# Changing a minibinder against a MarR family regulator

The target is a MarR family transcriptional regulator from Actinomycetes.

Target sequence: MLFLPAPTLSVTSAPVSDTGPTRRAPTRDELVVWRSFLRAHARLTRTLEAELVLDQRLTLASYDVLVQLAERPDRRMRMTELADAVLLSRSGVTRLVDRLERSGLVLRERVDGDGRGVVAVLTEAGLDRLRGASGTHLRGVARHFADALDGEDLAEFRRICEKLAEG

Starting binder: MDEEFKKYRKAYKKIFDSLLKKYKKEKKSGDDDDDDSELYKMLKMLKFIYLDFFALFLQGDDNAEIFFDIFKSFV

All structures and outcomes here are computed predictions, not measurements, and real binding may differ.

## 1. R9->F/F48->P

What happens on replacing binder R9, which touches target E71, and F48, which meets target T45, L48 and H137?

Prediction: A loss, with no reliable placement of the binder. Proline may disrupt its second helix, though either change could be responsible.

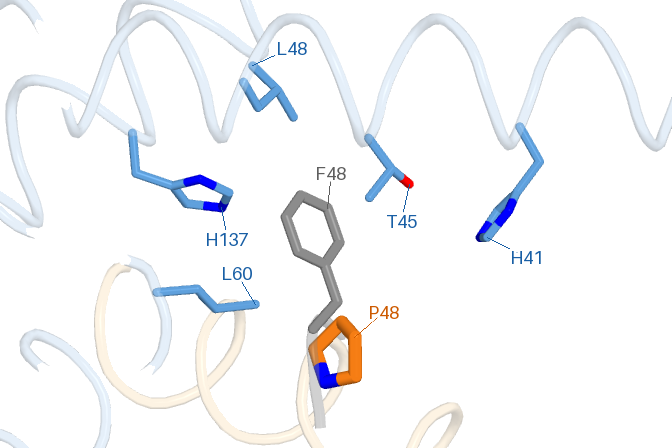
F48->P, old side chain gray and new orange, with target T45, L48 and H137 in blue. In every panel, a dashed line is a polar contact in that particular model; the description keeps to bonds found in a majority of the models.

## 2. L43->Y/F48->H

Binder L43 rests on target L87, and binder F48 on target T45, L48 and H137. What do more polar rings do here?

Prediction: Essentially no change, so the starting design stays. The binder shifts, its Y43 keeping target L87 and hydrogen-bonding to the A85 backbone, while its H48 meets target L60. Contacts lost elsewhere may offset the new bond.

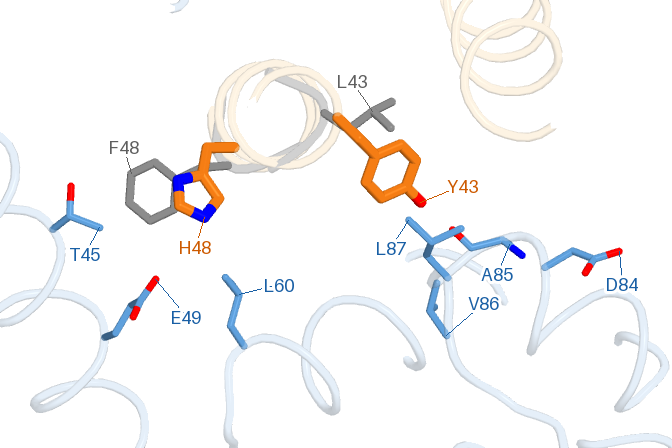
L43->Y/F48->H with target L60, A85 and L87.

## 3. D36->G/A55->N

What follows from changing binder D36, a loop residue without steady contacts, and A55, which sits against target S134 and L138?

Prediction: The mutant shows a loss, and its position is uncertain. Asparagine may be too large or polar for alanine's spot.

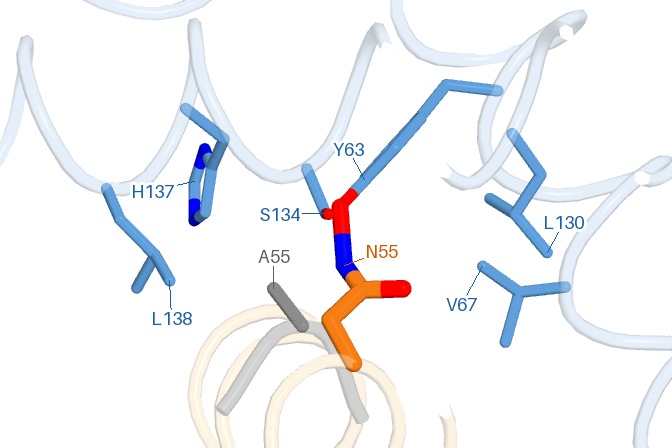
A55->N with target S134 and L138.

## 4. F5->Y/L51->A/F54->R

Binder F5 touches target E71, L51 nestles among target L60, Y63, D64 and V67, and F54 covers target V67 and E71. What if all three change?

Prediction: A loss, without a dependable docking arrangement. Shrinking the leucine and adding a charge nearby probably undermine hydrophobic packing.

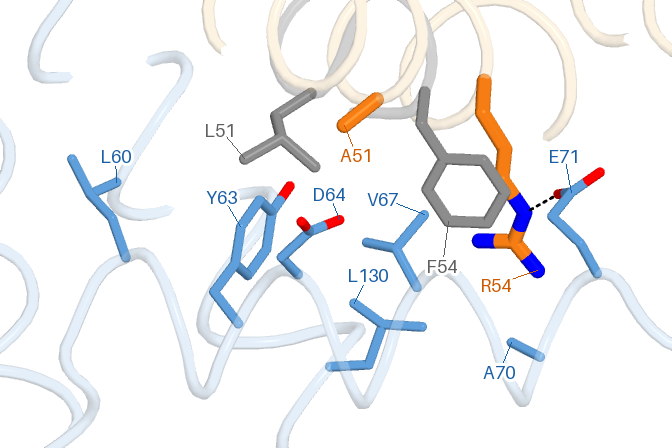
L51->A/F54->R with target Y63, D64, V67 and E71.

## 5. M1->L/K44->V/K47->M

Binder M1 has no steady partner, K44 grazes target L87, and K47 makes a salt bridge to target D64 and a hydrogen bond to the A85 backbone. How do nonpolar replacements fare?

Prediction: They bring a loss and leave the complex uncertain. Methionine cannot make either polar link, a plausible cause.

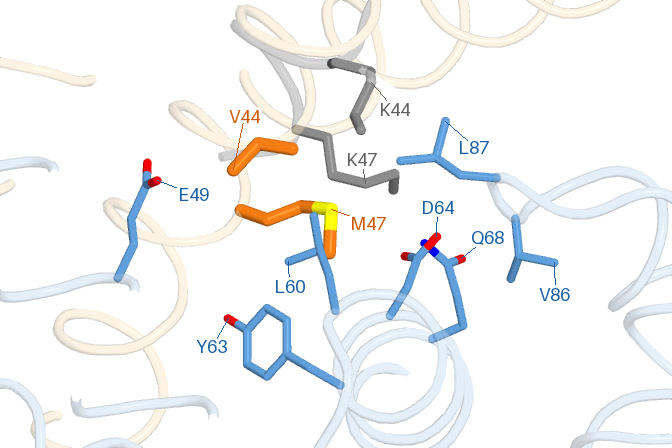
K44->V/K47->M with target D64, V86 and L87.

## 6. L43->Q/L56->V/Q59->H

Binder L43 touches target L87, while binder L56 and Q59 touch target L138, the glutamine also hydrogen-bonding to target R131's backbone. What does replacing them do?

Prediction: A loss results, with no trustworthy placement. Reduced cover for the target's leucines may contribute.

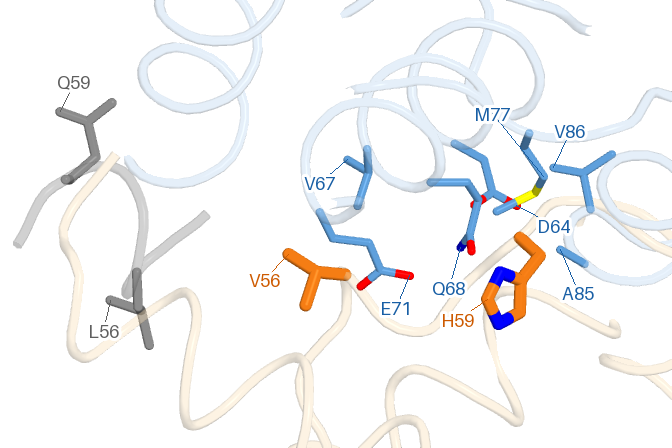
L56->V/Q59->H, overlaid on the earlier design's pose, with target V67, Q68 and E71.

## 7. L58->M/Q59->N

Binder L58 lies against target L130 and R131, and binder Q59 engages target L138 and the R131 backbone. What about similar side chains of different reach?

Prediction: A gain, making this the best design so far. Binder M58 adds target S134, while binder N59 keeps target L138 without the backbone bond. Flexible methionine may fit more closely, though neither change is tested alone.

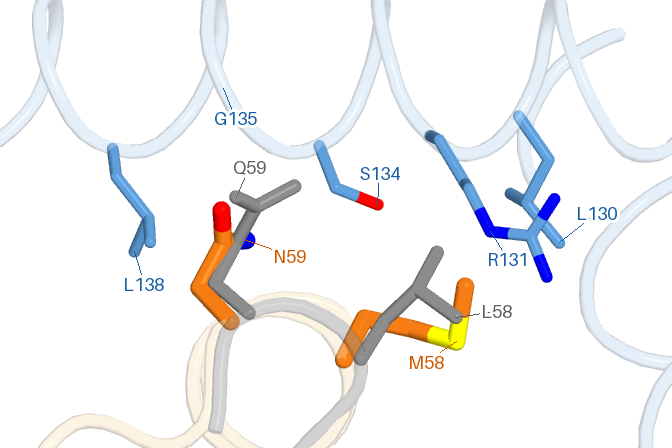
L58->M/Q59->N with target L130, R131, S134 and L138.

## 8. D31->N/D35->E/D61->N

None of these binder loop aspartates steadily touches the target. Does changing them matter?

Prediction: The result is a gain, and all three changes are kept. The binder shifts, bringing its F48 against target L2's neighbors L4 and P5. The new residues make no steady contacts that would explain the gain.

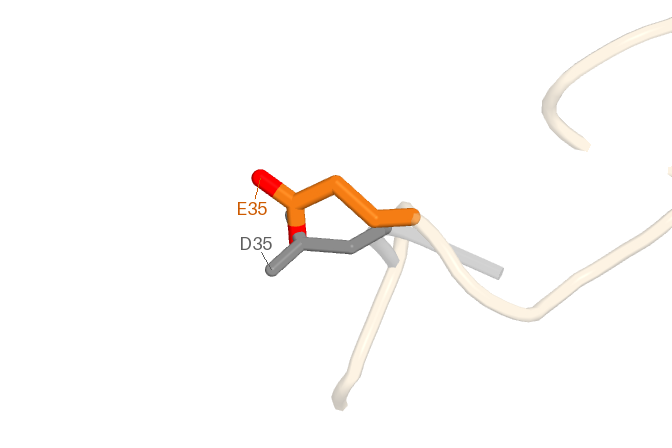
D35->E, with the old binder overlaid on the new pose and no target residue nearby.

## 9. Y50->G/L51->A/D52->M

Binder Y50 and D52 hydrogen-bond to target E71 and H137, respectively, and binder L51 contacts target Y63, D64 and V67. How does this stretch respond to replacement?

Prediction: With a large loss and no reliable pose. These side chains cannot reproduce the bonds or the leucine's bulk, and glycine may loosen the helix.

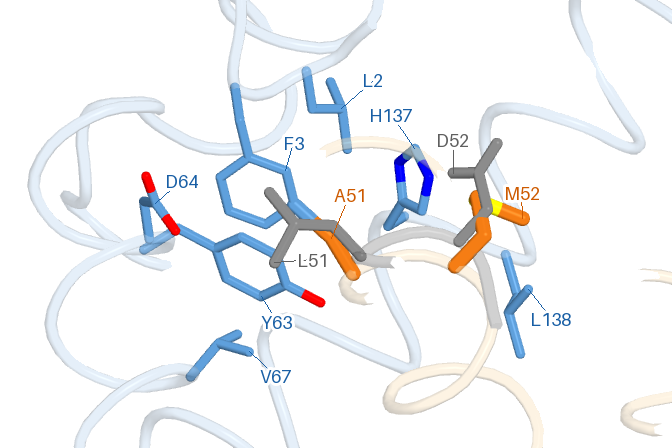
L51->A/D52->M with target Y63, D64, V67 and H137.

## 10. K6->E/A64->Y

What comes of changing binder K6 and A64, in the first and third helices, both without steady target contacts?

Prediction: A gain, and both carry forward. Neither new residue engages the target. Binder N59 picks up target S134, while binder F48 leaves target L4 and P5, and binder F54 leaves target E71. These contacts offer no clear explanation.

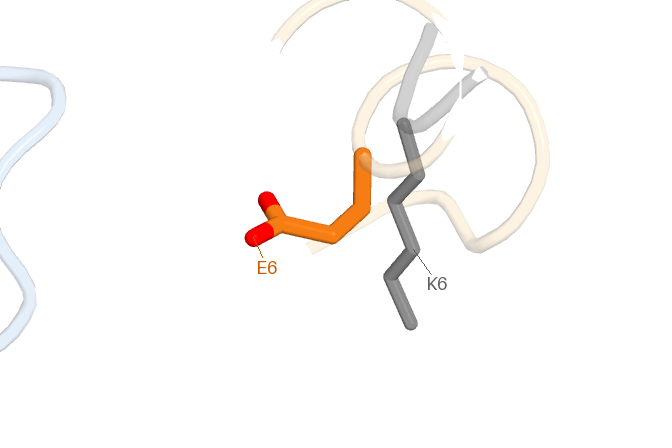
K6->E, with no target residue close enough to draw.

## 11. F16->G/K47->N/M58->Y

Binder F16 covers target A85 and L87, K47 bonds to target D64 and A85, and M58 meets target L130, R131 and S134. What if they change together?

Prediction: The loss is large, and the binder's placement doubtful. Removing the phenyl ring and the salt bridge probably hurts, and tyrosine may crowd its site.

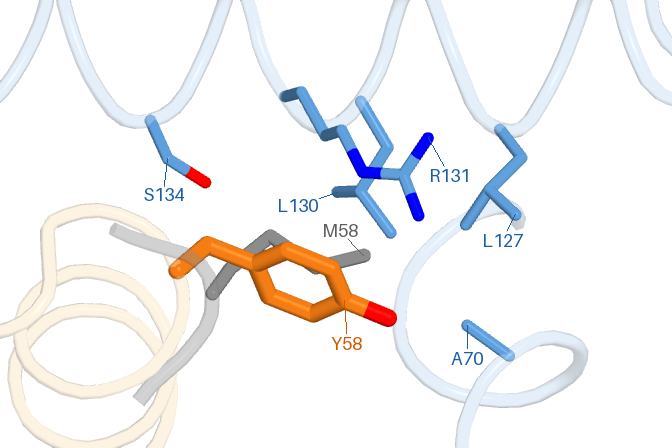
M58->Y with target L130, R131 and S134.

## 12. F48->L/F57->Y

Binder F48 now touches target L60, while binder F57 has no steady partner. How do leucine and tyrosine compare?

Prediction: They give a gain and join the best design so far. Binder L48 still touches target L60, and binder Y57 remains unengaged, so the contacts leave the reason open.

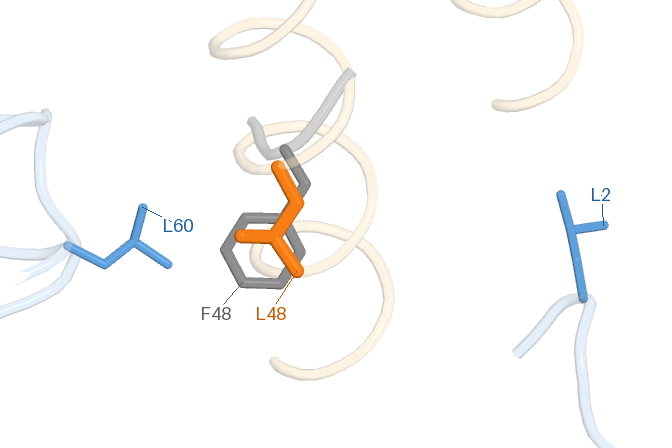
F48->L with target L2 and L60.

## 13. Y40->F/K41->Q

What is the effect of changing binder Y40, which brushes target L87, and K41, which currently lacks steady contacts?

Prediction: A loss. Contacts at both positions are unchanged, but binder K44 and N59 slip from target L87 and S134, respectively, suggesting an indirect effect.

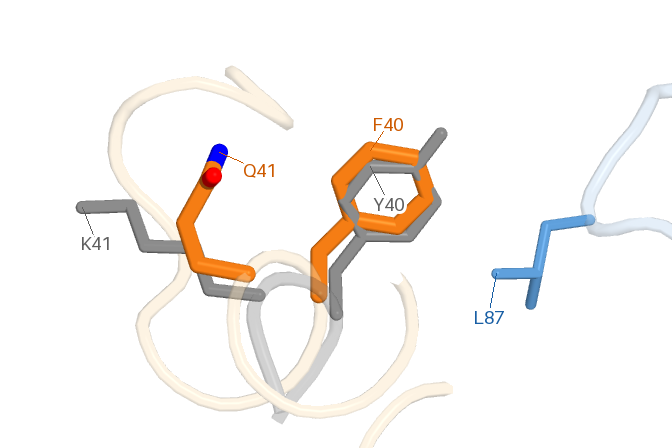
Y40->F/K41->Q with target L87.

## 14. Y40->V/A55->D

Binder Y40 skims target L87, and binder A55 sits against target S134 and L138. What do valine and aspartate bring?

Prediction: A large loss. Binder D55 adds a hydrogen bond to target Y63, but binder V40 has no steady contact, and packing elsewhere on target L60, L87 and L130 is reduced. Burying a charge beside leucine may cost more than the bond returns.

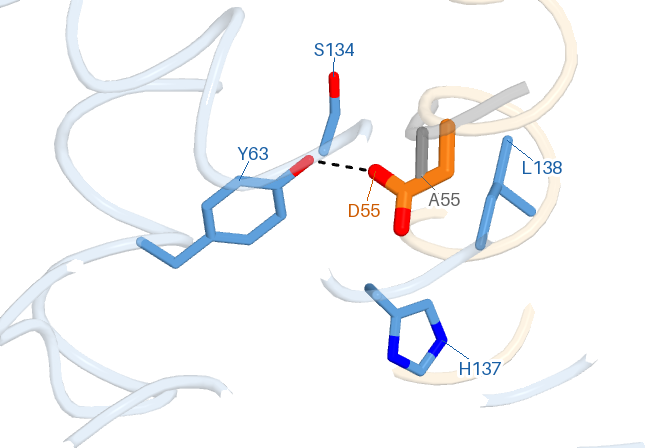
A55->D with target Y63, S134 and L138.

## 15. L20->Y/K47->H/N59->L

Binder L20 touches target D84, K47 bonds to target D64 and A85, and N59 meets target S134 and L138. How does this mutant fare?

Prediction: It shows a loss. Binder Y20 and H47 hydrogen-bond to target D84 and D64, respectively, and binder L59 keeps the same neighbors. The salt bridges from binder positions 24 and 47 disappear, and the new bonds probably cannot compensate.

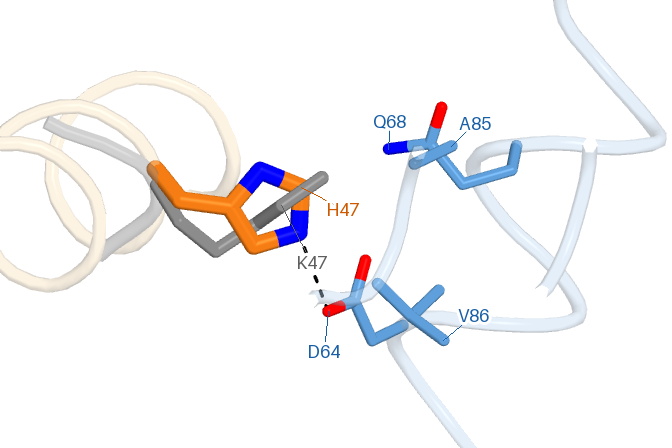
K47->H with target D64 and A85.

## 16. M45->Y/F54->L/M58->I

Binder M45 now lacks steady contacts, F54 touches target V67 and L130, and M58 meets target L130, R131 and S134. What happens with different hydrophobic shapes?

Prediction: A large loss follows. Binder Y45 reaches target L4, but binder L54 trades target L130 for E71, and binder I58 loses target S134. Poorer packing along that target helix may outweigh contacts gained elsewhere.

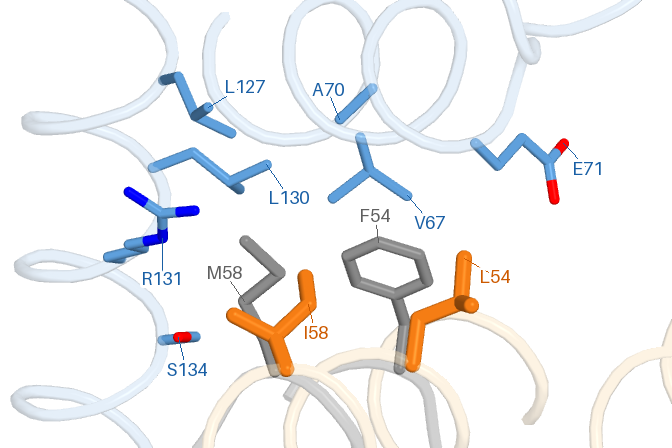
F54->L/M58->I with target V67, E71, L130 and S134.

## 17. L20->K/L51->Y

Binder L20 borders target D84, and binder L51 sits among target L60, Y63, D64 and V67. What if each receives a polar group?

Prediction: The outcome is a loss, although binder K20 forms a salt bridge with target D84 and binder Y51 hydrogen-bonds to target D64. The tyrosine loses target L60 and V67, suggesting that leucine fits this hydrophobic patch better.

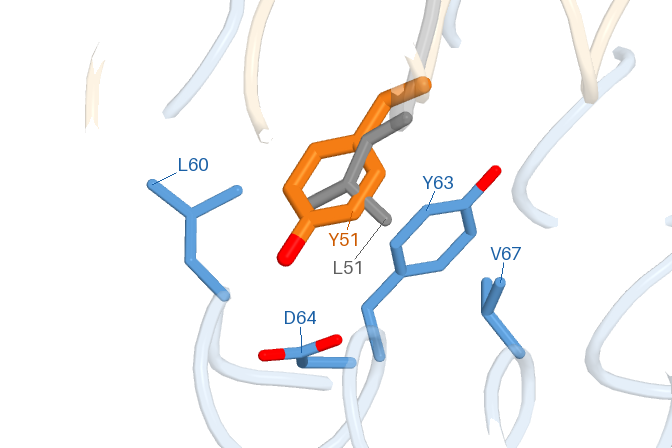
L51->Y with target L60, Y63, D64 and V67.

## 18. Y40->F/M42->K/F53->M

Binder Y40 lightly touches target L87, while binder M42 and F53 have no steady partners. What does this combination do?

Prediction: A gain, and the changes are kept. Their own contacts stay the same, binder K47 adds target V86 and L87, and some packing on target L60 and H137 disappears. The cause is unclear, though Y40->F also occurs in mutant 13's loss, suggesting its companions matter.

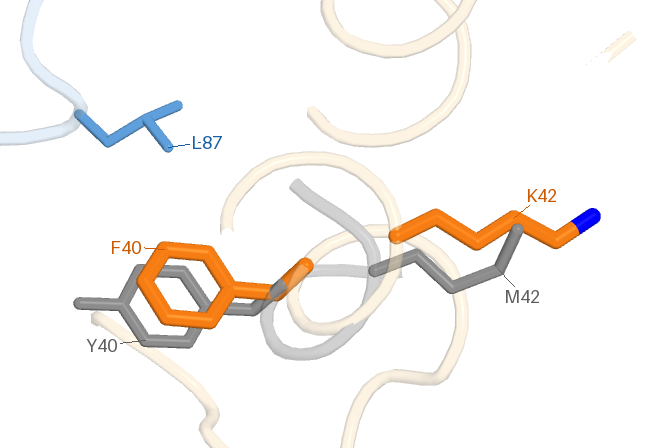
Y40->F/M42->K with target L87.

## What does this target want from a binder?

The overall best is mutant 18, which also carries the changes of mutants 7, 8, 10 and 12. It shows a large predicted gain over the start, with a confidently modelled interface.

Final binder: MDEEFEKYRKAYKKIFDSLLKKYKKEKKSGNDDDEDSELFKKLKMLKLIYLDMFALYMNGNDNYEIFFDIFKSFV

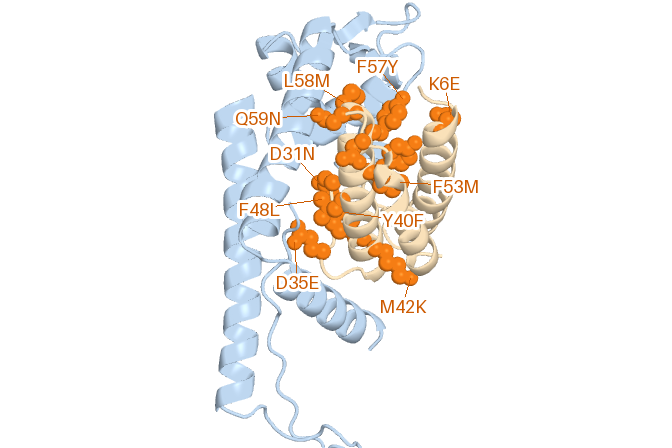
The final complex, target pale blue and binder pale orange, with side chains that differ from the start as orange spheres.

The predictions favor a hydrophobic face on the binder's second helix: L51 against target Y63 and V67, aromatic F54 against target V67 and L130, small A55 and nonpolar L56 beside target L138, and flexible M58 along target L130, R131 and S134. Binder N59 also meets target L138, while binder F16 and L43 cover target L87.

Around this face, they favor salt bridges from binder K47 and K24 to target D64 and D84, and hydrogen bonds from binder Y50 and D52 to target E71 and H137.

Predicted gains come from conservative changes at the interface and from positions with little target contact. Because changes come in groups, individual roles remain inferences. In the binder, the predictions argue against proline or glycine within helices, larger polar residues at 55, resizing L51, and giving up salt bridges or snug packing for new hydrogen bonds.